# Designing a Nanobody Against a DUF6876 Domain

The target is a bacterial DUF6876 domain-containing protein, and the binder is a nanobody. Residues are numbered sequentially along each chain.

Target sequence: MKGHKMHLEIQDLSQFTGTQYWYKNSLFPGYTYTDGVKYVATQANAYWLMDAILSHQLIPKVKRELFQQWTLTLTENSAAVLVCDDGNDNVVMQIHIAFTDFPLSEIKMYLTNKVLLLPSEY

Starting binder sequence: QVQLVESGGGVVQPGRSLRLSCAASGSTSSIAIVGWYRQAPGKQRELVASIMTGSVHPNYADSVKGRFTISRDNSKNTMYLQMNSLKPEDTAVYYCYARVLTEDNEYVYRQYIYWGQGTQVTVSS

Predicted complex (target, then binder):
Amino acid sequence: MKGHKMHLEIQDLSQFTGTQYWYKNSLFPGYTYTDGVKYVATQANAYWLMDAILSHQLIPKVKRELFQQWTLTLTENSAAVLVCDDGNDNVVMQIHIAFTDFPLSEIKMYLTNKVLLLPSEY
Amino acid sequence: QVQLVESGGGVVQPGRSLRLSCAASGSTSSIAIVGWYRQAPGKQRELVASIMTGSVHPNYADSVKGRFTISRDNSKNTMYLQMNSLKPEDTAVYYCYARVLTEDNEYVYRQYIYWGQGTQVTVSS
Repeated sequence: MKGHKMHLEIQDLSQFTGTQYWYKNSLFPGYTYTDGVKYVATQANAYWLMDAILSHQLIPKVKRELFQQWTLTLTENSAAVLVCDDGNDNVVMQIHIAFTDFPLSEIKMYLTNKVLLLPSEY
Repeated sequence: QVQLVESGGGVVQPGRSLRLSCAASGSTSSIAIVGWYRQAPGKQRELVASIMTGSVHPNYADSVKGRFTISRDNSKNTMYLQMNSLKPEDTAVYYCYARVLTEDNEYVYRQYIYWGQGTQVTVSS
């Protein structure tokens, strides 16, 4: 590795109040993501998080939620929990992540109308 | 190209209601997000309400939740902001805006932001 790794701090996310581009996801056609999501994915080596969120759209109870809030929360022993709720505190799905080096203790993303975005970009 | 024209601003007493309209024309089929910002005297411009085309979940600033409602009439390419229980703090120039997508290449869409010219809302006794 080039000695350059994950450089993501919570204050870096507040700069994303909108997006210049909507990036097409090649693995999940029809889905896009914003500048803020791309920044998180590249800076935290976290395209796996996007893949996890989008792969769960194959599950009917998740897919039918027109607005989804996805929250990754780090737990002990380098584990994490990834939770989908409907934006009204009703949990739709919870996924255990056995190991992650994600650099923030928590991050939230919205998925609506097949666009994955940061809350500050909505 | 998208043009946005606001209407419905005015002077009202506290506790009253106004409905703002934003008519869109031009290449409207590529509009992805529409909404309203406002700028009060001496303050920074702030988001009031927005909604993604095709979404049923609007986004509202905390200061207006429960009082303001964004809606749209797709047959007229018009968006509305219903403002109830107006307070002096709601006094501002209100701008409608649209985020429009243009395919840049096979990998991305470029987003452009179009703004209306603004409509004044004044809440005072």

Structures and outcomes alike are computed, not measured: each replacement is judged from a predicted complex and how good its interface looks to the calculation.

## Round 1: Tyr107→Asp + Gln111→Glu

Q: Both positions lie in the binder's CDR3 loop. What happens when both become acidic?

A: The pair is predicted to be strongly damaging, so the starting design remains the current lead. There, Tyr107 shares a backbone-to-backbone hydrogen bond with target Lys24, while Gln111 contacts Thr19 and hydrogen-bonds with Thr19, Gln20 and Trp22. The variant's predicted pose is too uncertain to say which contacts survive, or which replacement does the harm.

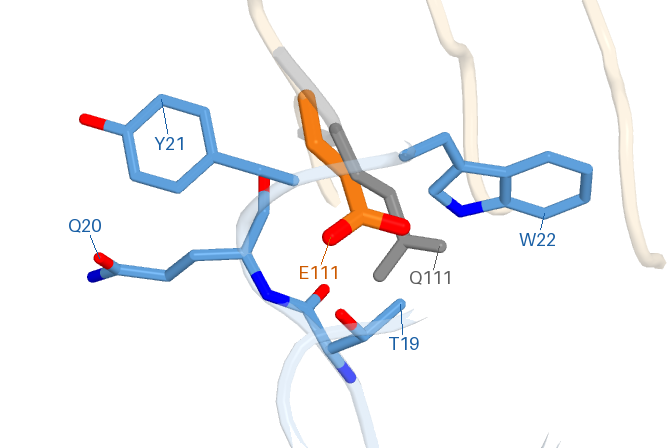
Gln111→Glu, laid onto the earlier design's pose, near target Thr19, Gln20, Tyr21 and Trp22; the old side chain is gray, the new one orange and the target blue. Each close-up shows one of several predicted models, with close polar atoms joined by dashes; the discussion ignores those that don't recur across predictions.

## Round 2: His57→Phe + Tyr107→Asp

Q: Asp107 returns, now with an aromatic replacement in CDR2. Does Phe57 suit its surroundings?

A: Predicted affinity is far lower, and the lead stays. Yet Phe57 keeps His57's contact with target Phe67 and its backbone hydrogen bond to Tyr122, and adds contact with Leu66. Asp107 also keeps the backbone bond to Lys24. The losses are nearby: Met52 no longer touches Asn113, and Asn105 drops its backbone hydrogen bond to Lys24. Asp107 is common to both rounds so far, which raises suspicion but proves nothing.

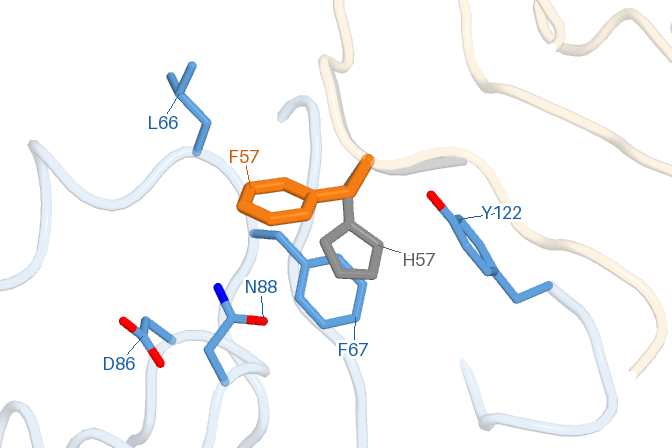
His57→Phe, with target Leu66, Phe67, Asp86, Asn88 and Tyr122.

## Round 3: Tyr107→Lys + Tyr109→Gly

Q: Two CDR3 tyrosines are replaced, one by a basic residue and one by glycine. Can the loop still hold the target?

A: The calculation strongly disfavors this pair, and the lead is unchanged. In the lead, Tyr109 lies against target Trp22, Lys24 and Thr32, and its backbone pairs with Trp22. No reliable pose emerges for the variant. One likely factor, by inference, is that Gly109 has no side chain to cover those three residues, though Lys107 may share the blame.

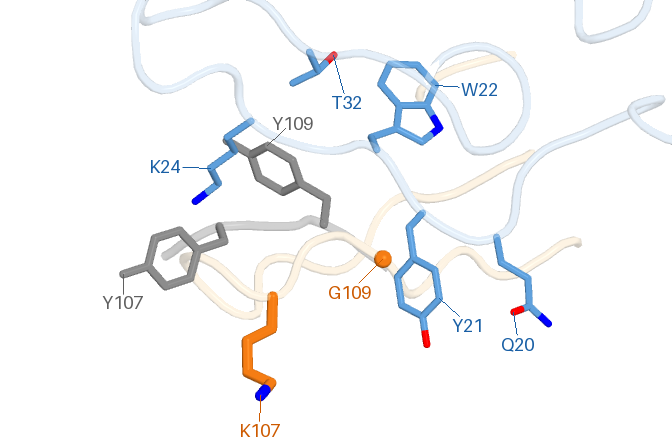
Tyr109→Gly and Tyr107→Lys, laid onto the earlier design's pose, near target Gln20, Tyr21, Trp22, Lys24 and Thr32.

## Round 4: Thr53→Val + Val108→Trp

Q: Here CDR2 gets a greasier residue and CDR3 a much larger one. Is either welcome?

A: Together they are predicted to be advantageous, and both are carried forward in a new lead. Val53 retains the hydrogen bond to target Asn113, which comes from the binder's backbone and so survives the side-chain swap. Trp108 still lies against Tyr21 and Tyr23, as Val108 did. A plausible reason for the gain is Trp108's broader aromatic surface beside two tyrosines, but the two effects are not separated.

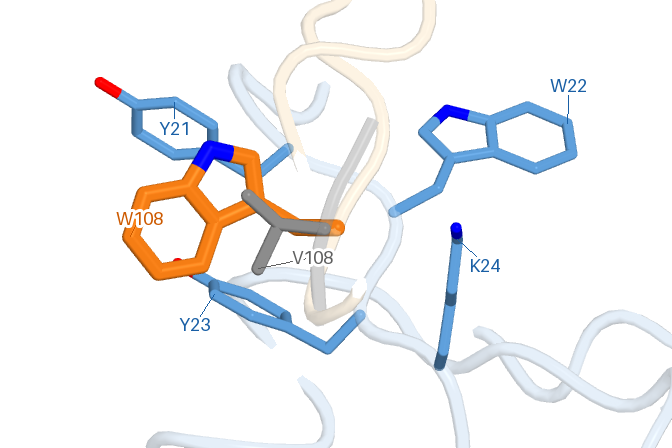
Val108→Trp, with target Tyr21, Trp22, Tyr23 and Lys24.

## Round 5: His57→Leu + Gln111→Tyr

Q: What if His57 becomes aliphatic while Gln111 becomes aromatic?

A: This is predicted to be severely damaging; the lead from round 4 stands. His57 normally touches target Phe67 and makes a backbone hydrogen bond to Tyr122, and Gln111 bonds with Thr19, Gln20 and Trp22. With no trustworthy pose for the variant, the contacts cannot explain the result or divide the blame.

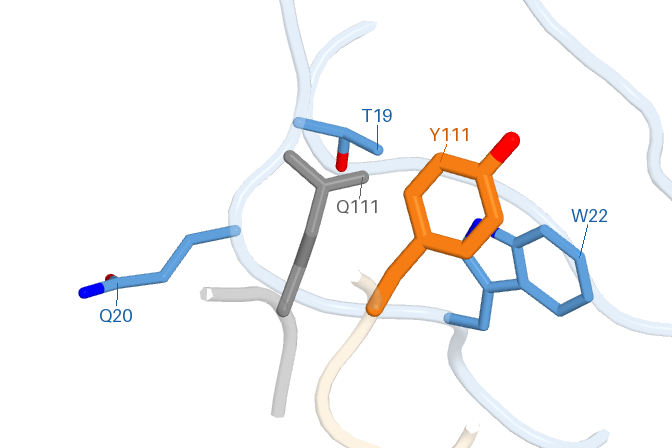
Gln111→Tyr, with target Thr19, Gln20 and Trp22.

## Round 6: Val56→Thr + Asp104→Glu

Q: One CDR2 residue becomes more polar, and one CDR3 acid grows slightly longer. Do such modest changes matter?

A: The calculation favors them, and both join the current lead. The contacts offer no explanation: Thr56 touches target Leu66 less than Val56 did, and residue 104 has only a marginal contact with Tyr21 either way. The gain belongs to the pair.

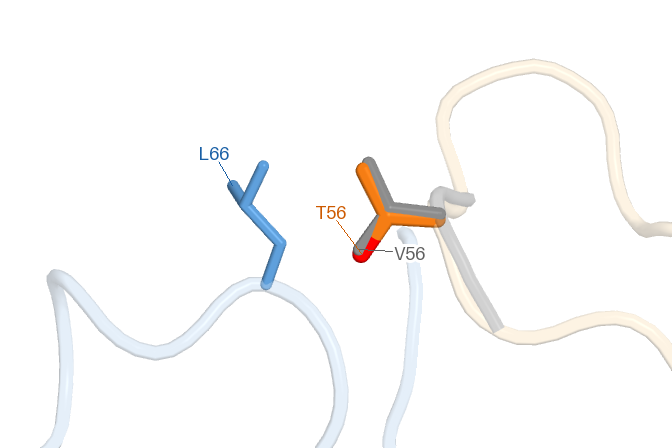
Val56→Thr, with target Leu66.

## Round 7: Ser55→Ala + Tyr109→Arg

Q: Ser55 loses its hydroxyl, and Tyr109 gives way to a positively charged residue. Can the interface absorb both?

A: No; predicted affinity falls sharply and the lead is kept. Ser55 had hydrogen-bonded to target Thr112 and Tyr122, but Ala55 manages only faint contact. Arg109 keeps the backbone pairing with Trp22 but loses the side-chain contacts with Trp22, Lys24 and Thr32. Contacts from Ile33, Met52 and Asn59 also weaken. Arg109's positive charge is probably a poor match for Lys24, though Ala55 may contribute.

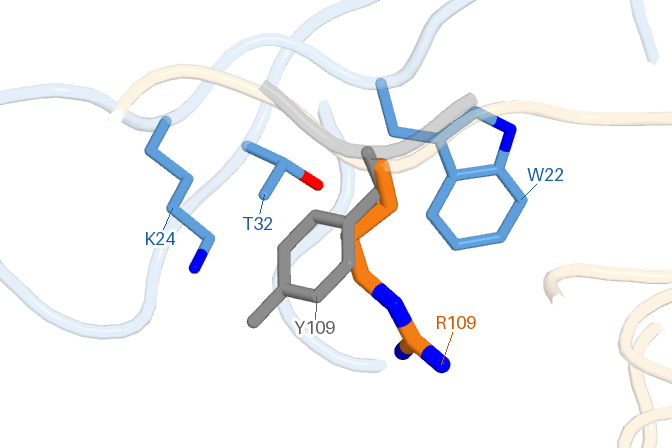
Tyr109→Arg, with target Trp22, Lys24 and Thr32.

## Round 8: Thr102→Ser + Gln111→Glu

Q: Glu111 is back, this time beside a conservative CDR3 replacement. Is it acceptable here?

A: The pair is predicted to be tolerated, with essentially no change, so it is not adopted. Glu111 gives up the hydrogen bond to Thr19's backbone but still touches Thr19, pairs with Gln20 and hydrogen-bonds to Trp22. Residue 102 has no steady target contact before or after. Firmer contacts from Ser55 to Thr112 and Thr56 to Leu66 may offset the loss.

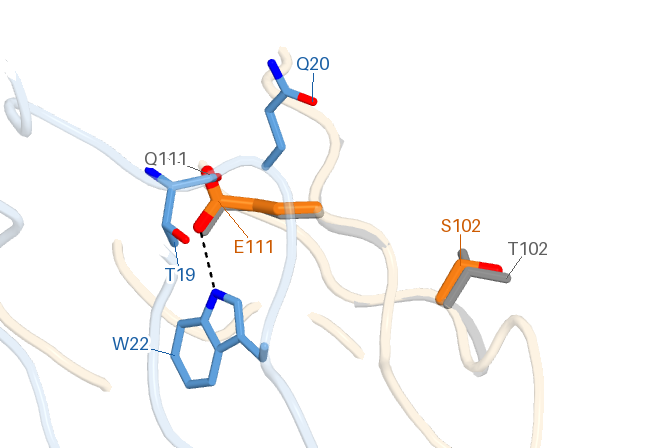
Gln111→Glu and Thr102→Ser, with target Thr19, Gln20 and Trp22.

## Round 9: Tyr107→Gln + Tyr109→Phe

Q: Both CDR3 tyrosines change again, but Phe109 stays aromatic. Is that enough?

A: The calculation sees next to no difference, and the lead is retained. Gln107 preserves the backbone pairing with target Lys24, and Phe109 preserves every listed contact with Trp22, Lys24 and Thr32. The inference is that aromatic character at 109 matters more than Tyr's hydroxyl.

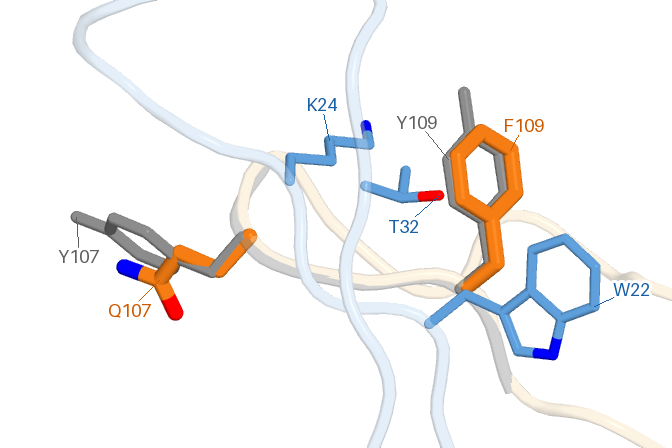
Tyr109→Phe and Tyr107→Gln, with target Trp22, Lys24 and Thr32.

## Round 10: Thr56→Tyr + Arg110→Ile

Q: Does more bulk in CDR2, with a greasy residue replacing Arg110 in CDR3, improve the fit?

A: The combination is predicted to be strongly damaging and is dropped. Locally it looks sound: Tyr56 gains firmer contact with target Leu66, and Ile110 still touches Tyr21. Elsewhere, Met52 loses contact with Leu117 and its backbone hydrogen bond to Tyr122, while Arg99 loses its hydrogen bond to Glu121's backbone. Which replacement causes this is unresolved.

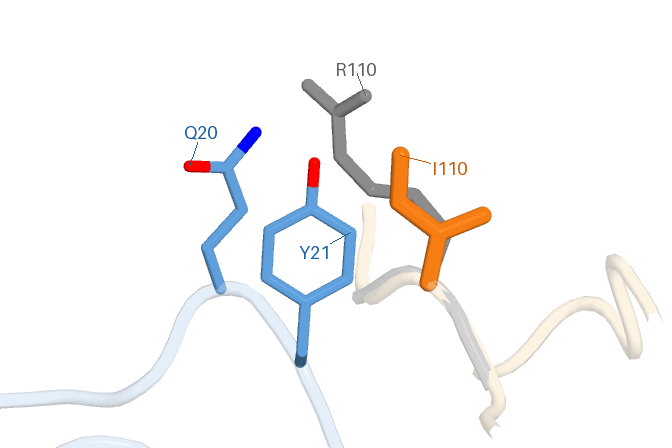
Arg110→Ile, with target Gln20 and Tyr21.

## Round 11: Ala32→Tyr + Tyr107→Val

Q: Ala32, in CDR1, touches target Trp22. Is a larger aromatic better there, with Val107 alongside?

A: Predicted affinity is much lower, so the lead stays. Tyr32 does touch Trp22, and Val107 keeps its backbone bond to Lys24. But Ile33 loses Trp22, Met52 loses Leu117, and Ser55 loses its hydrogen bond to Thr112. Perhaps the bulk of Tyr32 disturbs its neighbors, although Val107 is not cleared.

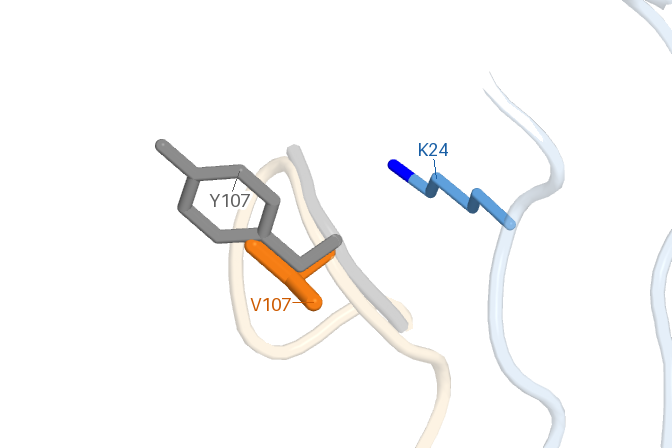
Tyr107→Val, with target Lys24.

## Round 12: Ile33→Thr + Arg110→Lys

Q: Lys110 keeps the positive charge, while CDR1 becomes more polar. Does the binder cope?

A: The pair is predicted to be damaging, plainly but not drastically, and the lead holds. Lys110 still touches target Tyr21, whereas Thr33 loses Ile33's contact with Trp22. Hydrogen bonds from Ser50 and Met52 to Tyr122, and from Ser55 to Thr112, also vanish. Thr33's smaller, more polar side chain may suit Trp22 less well, but Lys110 could contribute.

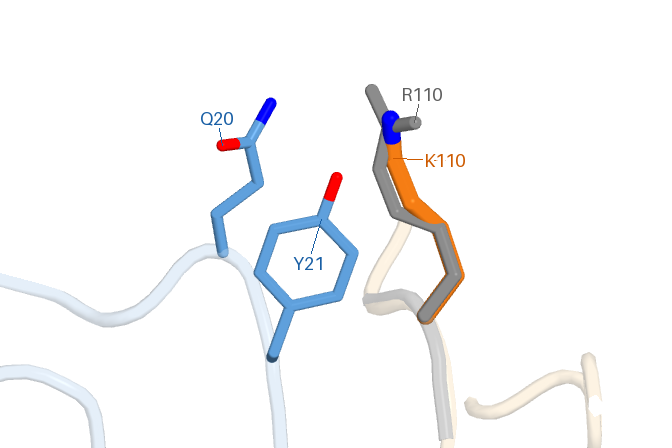
Arg110→Lys, with target Gln20 and Tyr21.

## Round 13: Pro58→Arg + Gln111→Glu

Q: Glu111 appears once more, now with a basic residue in CDR2. Does the new partner matter?

A: This pair is predicted to be advantageous; both replacements enter the new lead. Glu111 behaves as in round 8, keeping Thr19, Gln20 and Trp22 while losing the bond to Thr19's backbone. Since it brought no gain there, Arg58 is the likelier contributor, yet it has no steady target contact. Other changes are mixed: His57 now touches Tyr122, but Ile33 loses Trp22. The contacts do not settle the cause.

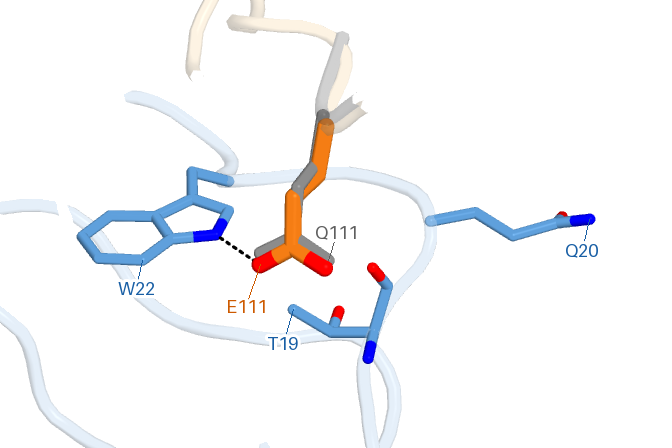
Gln111→Glu, with target Thr19, Gln20 and Trp22.

## Round 14: Ser50→Glu + Thr56→Asn

Q: CDR2 receives an acid and an amide. Can it accommodate them?

A: Both together are strongly disfavored by the calculation, and the round 13 lead remains. Asn56 loses Thr56's contact with target Leu66, and Glu50 finds no steady partner. Met52 loses Val115, Leu117 and its backbone bond to Tyr122, despite a new hydrogen bond from His57 to Tyr122. Possibly Glu50's charge is unwelcome near this largely nonpolar patch.

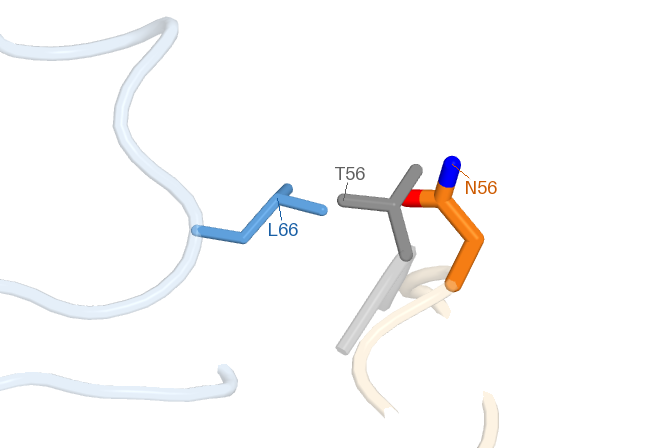
Thr56→Asn, with the old binder laid onto the new pose, near target Leu66.

## Round 15: Glu106→Asp + Glu111→Met

Q: One CDR3 acid is shortened and another becomes greasy. Does Met111 make up for the lost polarity?

A: It does not appear to: the pair is predicted to be severely damaging, and the lead is unchanged. Met111 keeps the backbone pairing with target Gln20 and touches Gln20 and Trp22, but loses Thr19 and the hydrogen bond to Trp22. Arg99 also loses Glu121. Met's side chain cannot replace that polar bond, a likely factor, while Asp106 keeps only the faint Lys24 contact seen before.

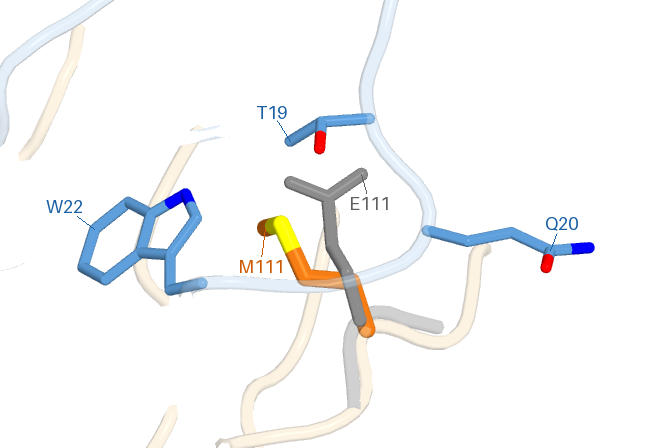
Glu111→Met, with target Thr19, Gln20 and Trp22.

## Round 16: Gly54→Thr + Asn59→Ser

Q: Thr54 offers CDR2 a new polar side chain, while residue 59 shrinks. Does this help?

A: Predicted affinity is much lower, and neither replacement is kept. Thr54 does gain a hydrogen bond to target Asn113, and Ser59 still touches Tyr122. However, Val53 loses its backbone bond to Asn113 and Ser55 loses contact with Thr112. Adding a side chain where glycine had none may disturb the loop, though Ser59 is not excluded.

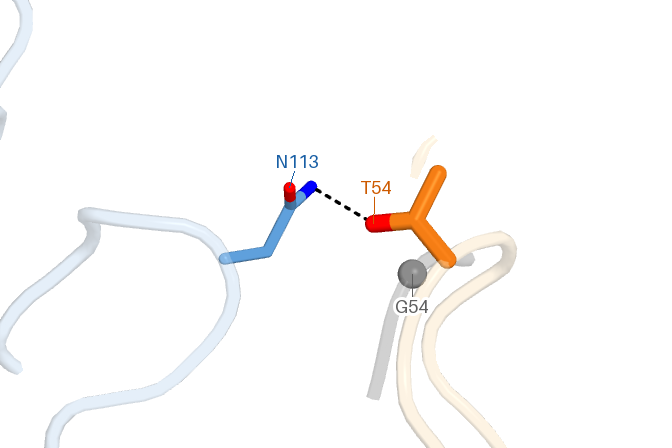
Gly54→Thr, with target Asn113.

## The overall best

The round 13 design finishes as the best, and its interface is predicted to be far better than the starting design's. It carries Thr53→Val, Val56→Thr, Pro58→Arg, Asp104→Glu, Val108→Trp and Gln111→Glu.

Final binder sequence: QVQLVESGGGVVQPGRSLRLSCAASGSTSSIAIVGWYRQAPGKQRELVASIMVGSTHRNYADSVKGRFTISRDNSKNTMYLQMNSLKPEDTAVYYCYARVLTEENEYWYREYIYWGQGTQVTVSS

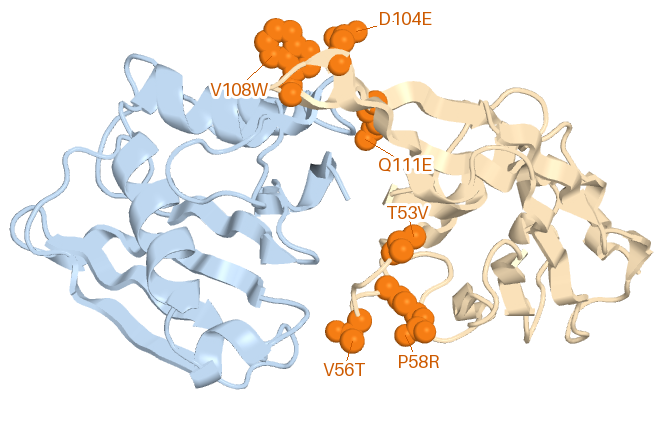
The whole final complex, with the target pale blue, the binder pale orange and the side chains that differ from the start as orange spheres.

## What this target wants from a binder

The predictions favor a CDR3 that lines up with target residues 19 to 24. Position 109 wants an aromatic: Tyr and Phe both serve, while Gly and Arg appear only in strongly damaging pairs. Trp at 108 goes with a predicted gain beside Tyr21 and Tyr23. Position 111 favors Gln or Glu, which can hydrogen-bond to Trp22; Tyr and Met fare badly in their pairs. At 107, Tyr or Gln is acceptable, but Asp, Lys and Val all occur in losing pairs. Arg110 is best kept, since neither Ile nor Lys succeeds, though partners cloud both tests. Glu103, never varied, forms a salt bridge with Lys24.

In CDR2, Met52 is the greasy anchor, touching Thr112, Asn113, Val115, Leu117 and Tyr122; several losing rounds loosen it. Ser55 offers a small polar group to Thr112. Thr is the best choice seen at 56, and His at 57, while Arg58 accompanies a gain that the contacts do not explain. Small residues at 32, 50 and 54 look prudent.

What to avoid, then, is losing the aromatic at 109, putting a greasy residue at 111, or adding bulk or charge in CDR2 for one extra contact. Because every round changes two residues, these remain predicted preferences, and single replacements would test them best.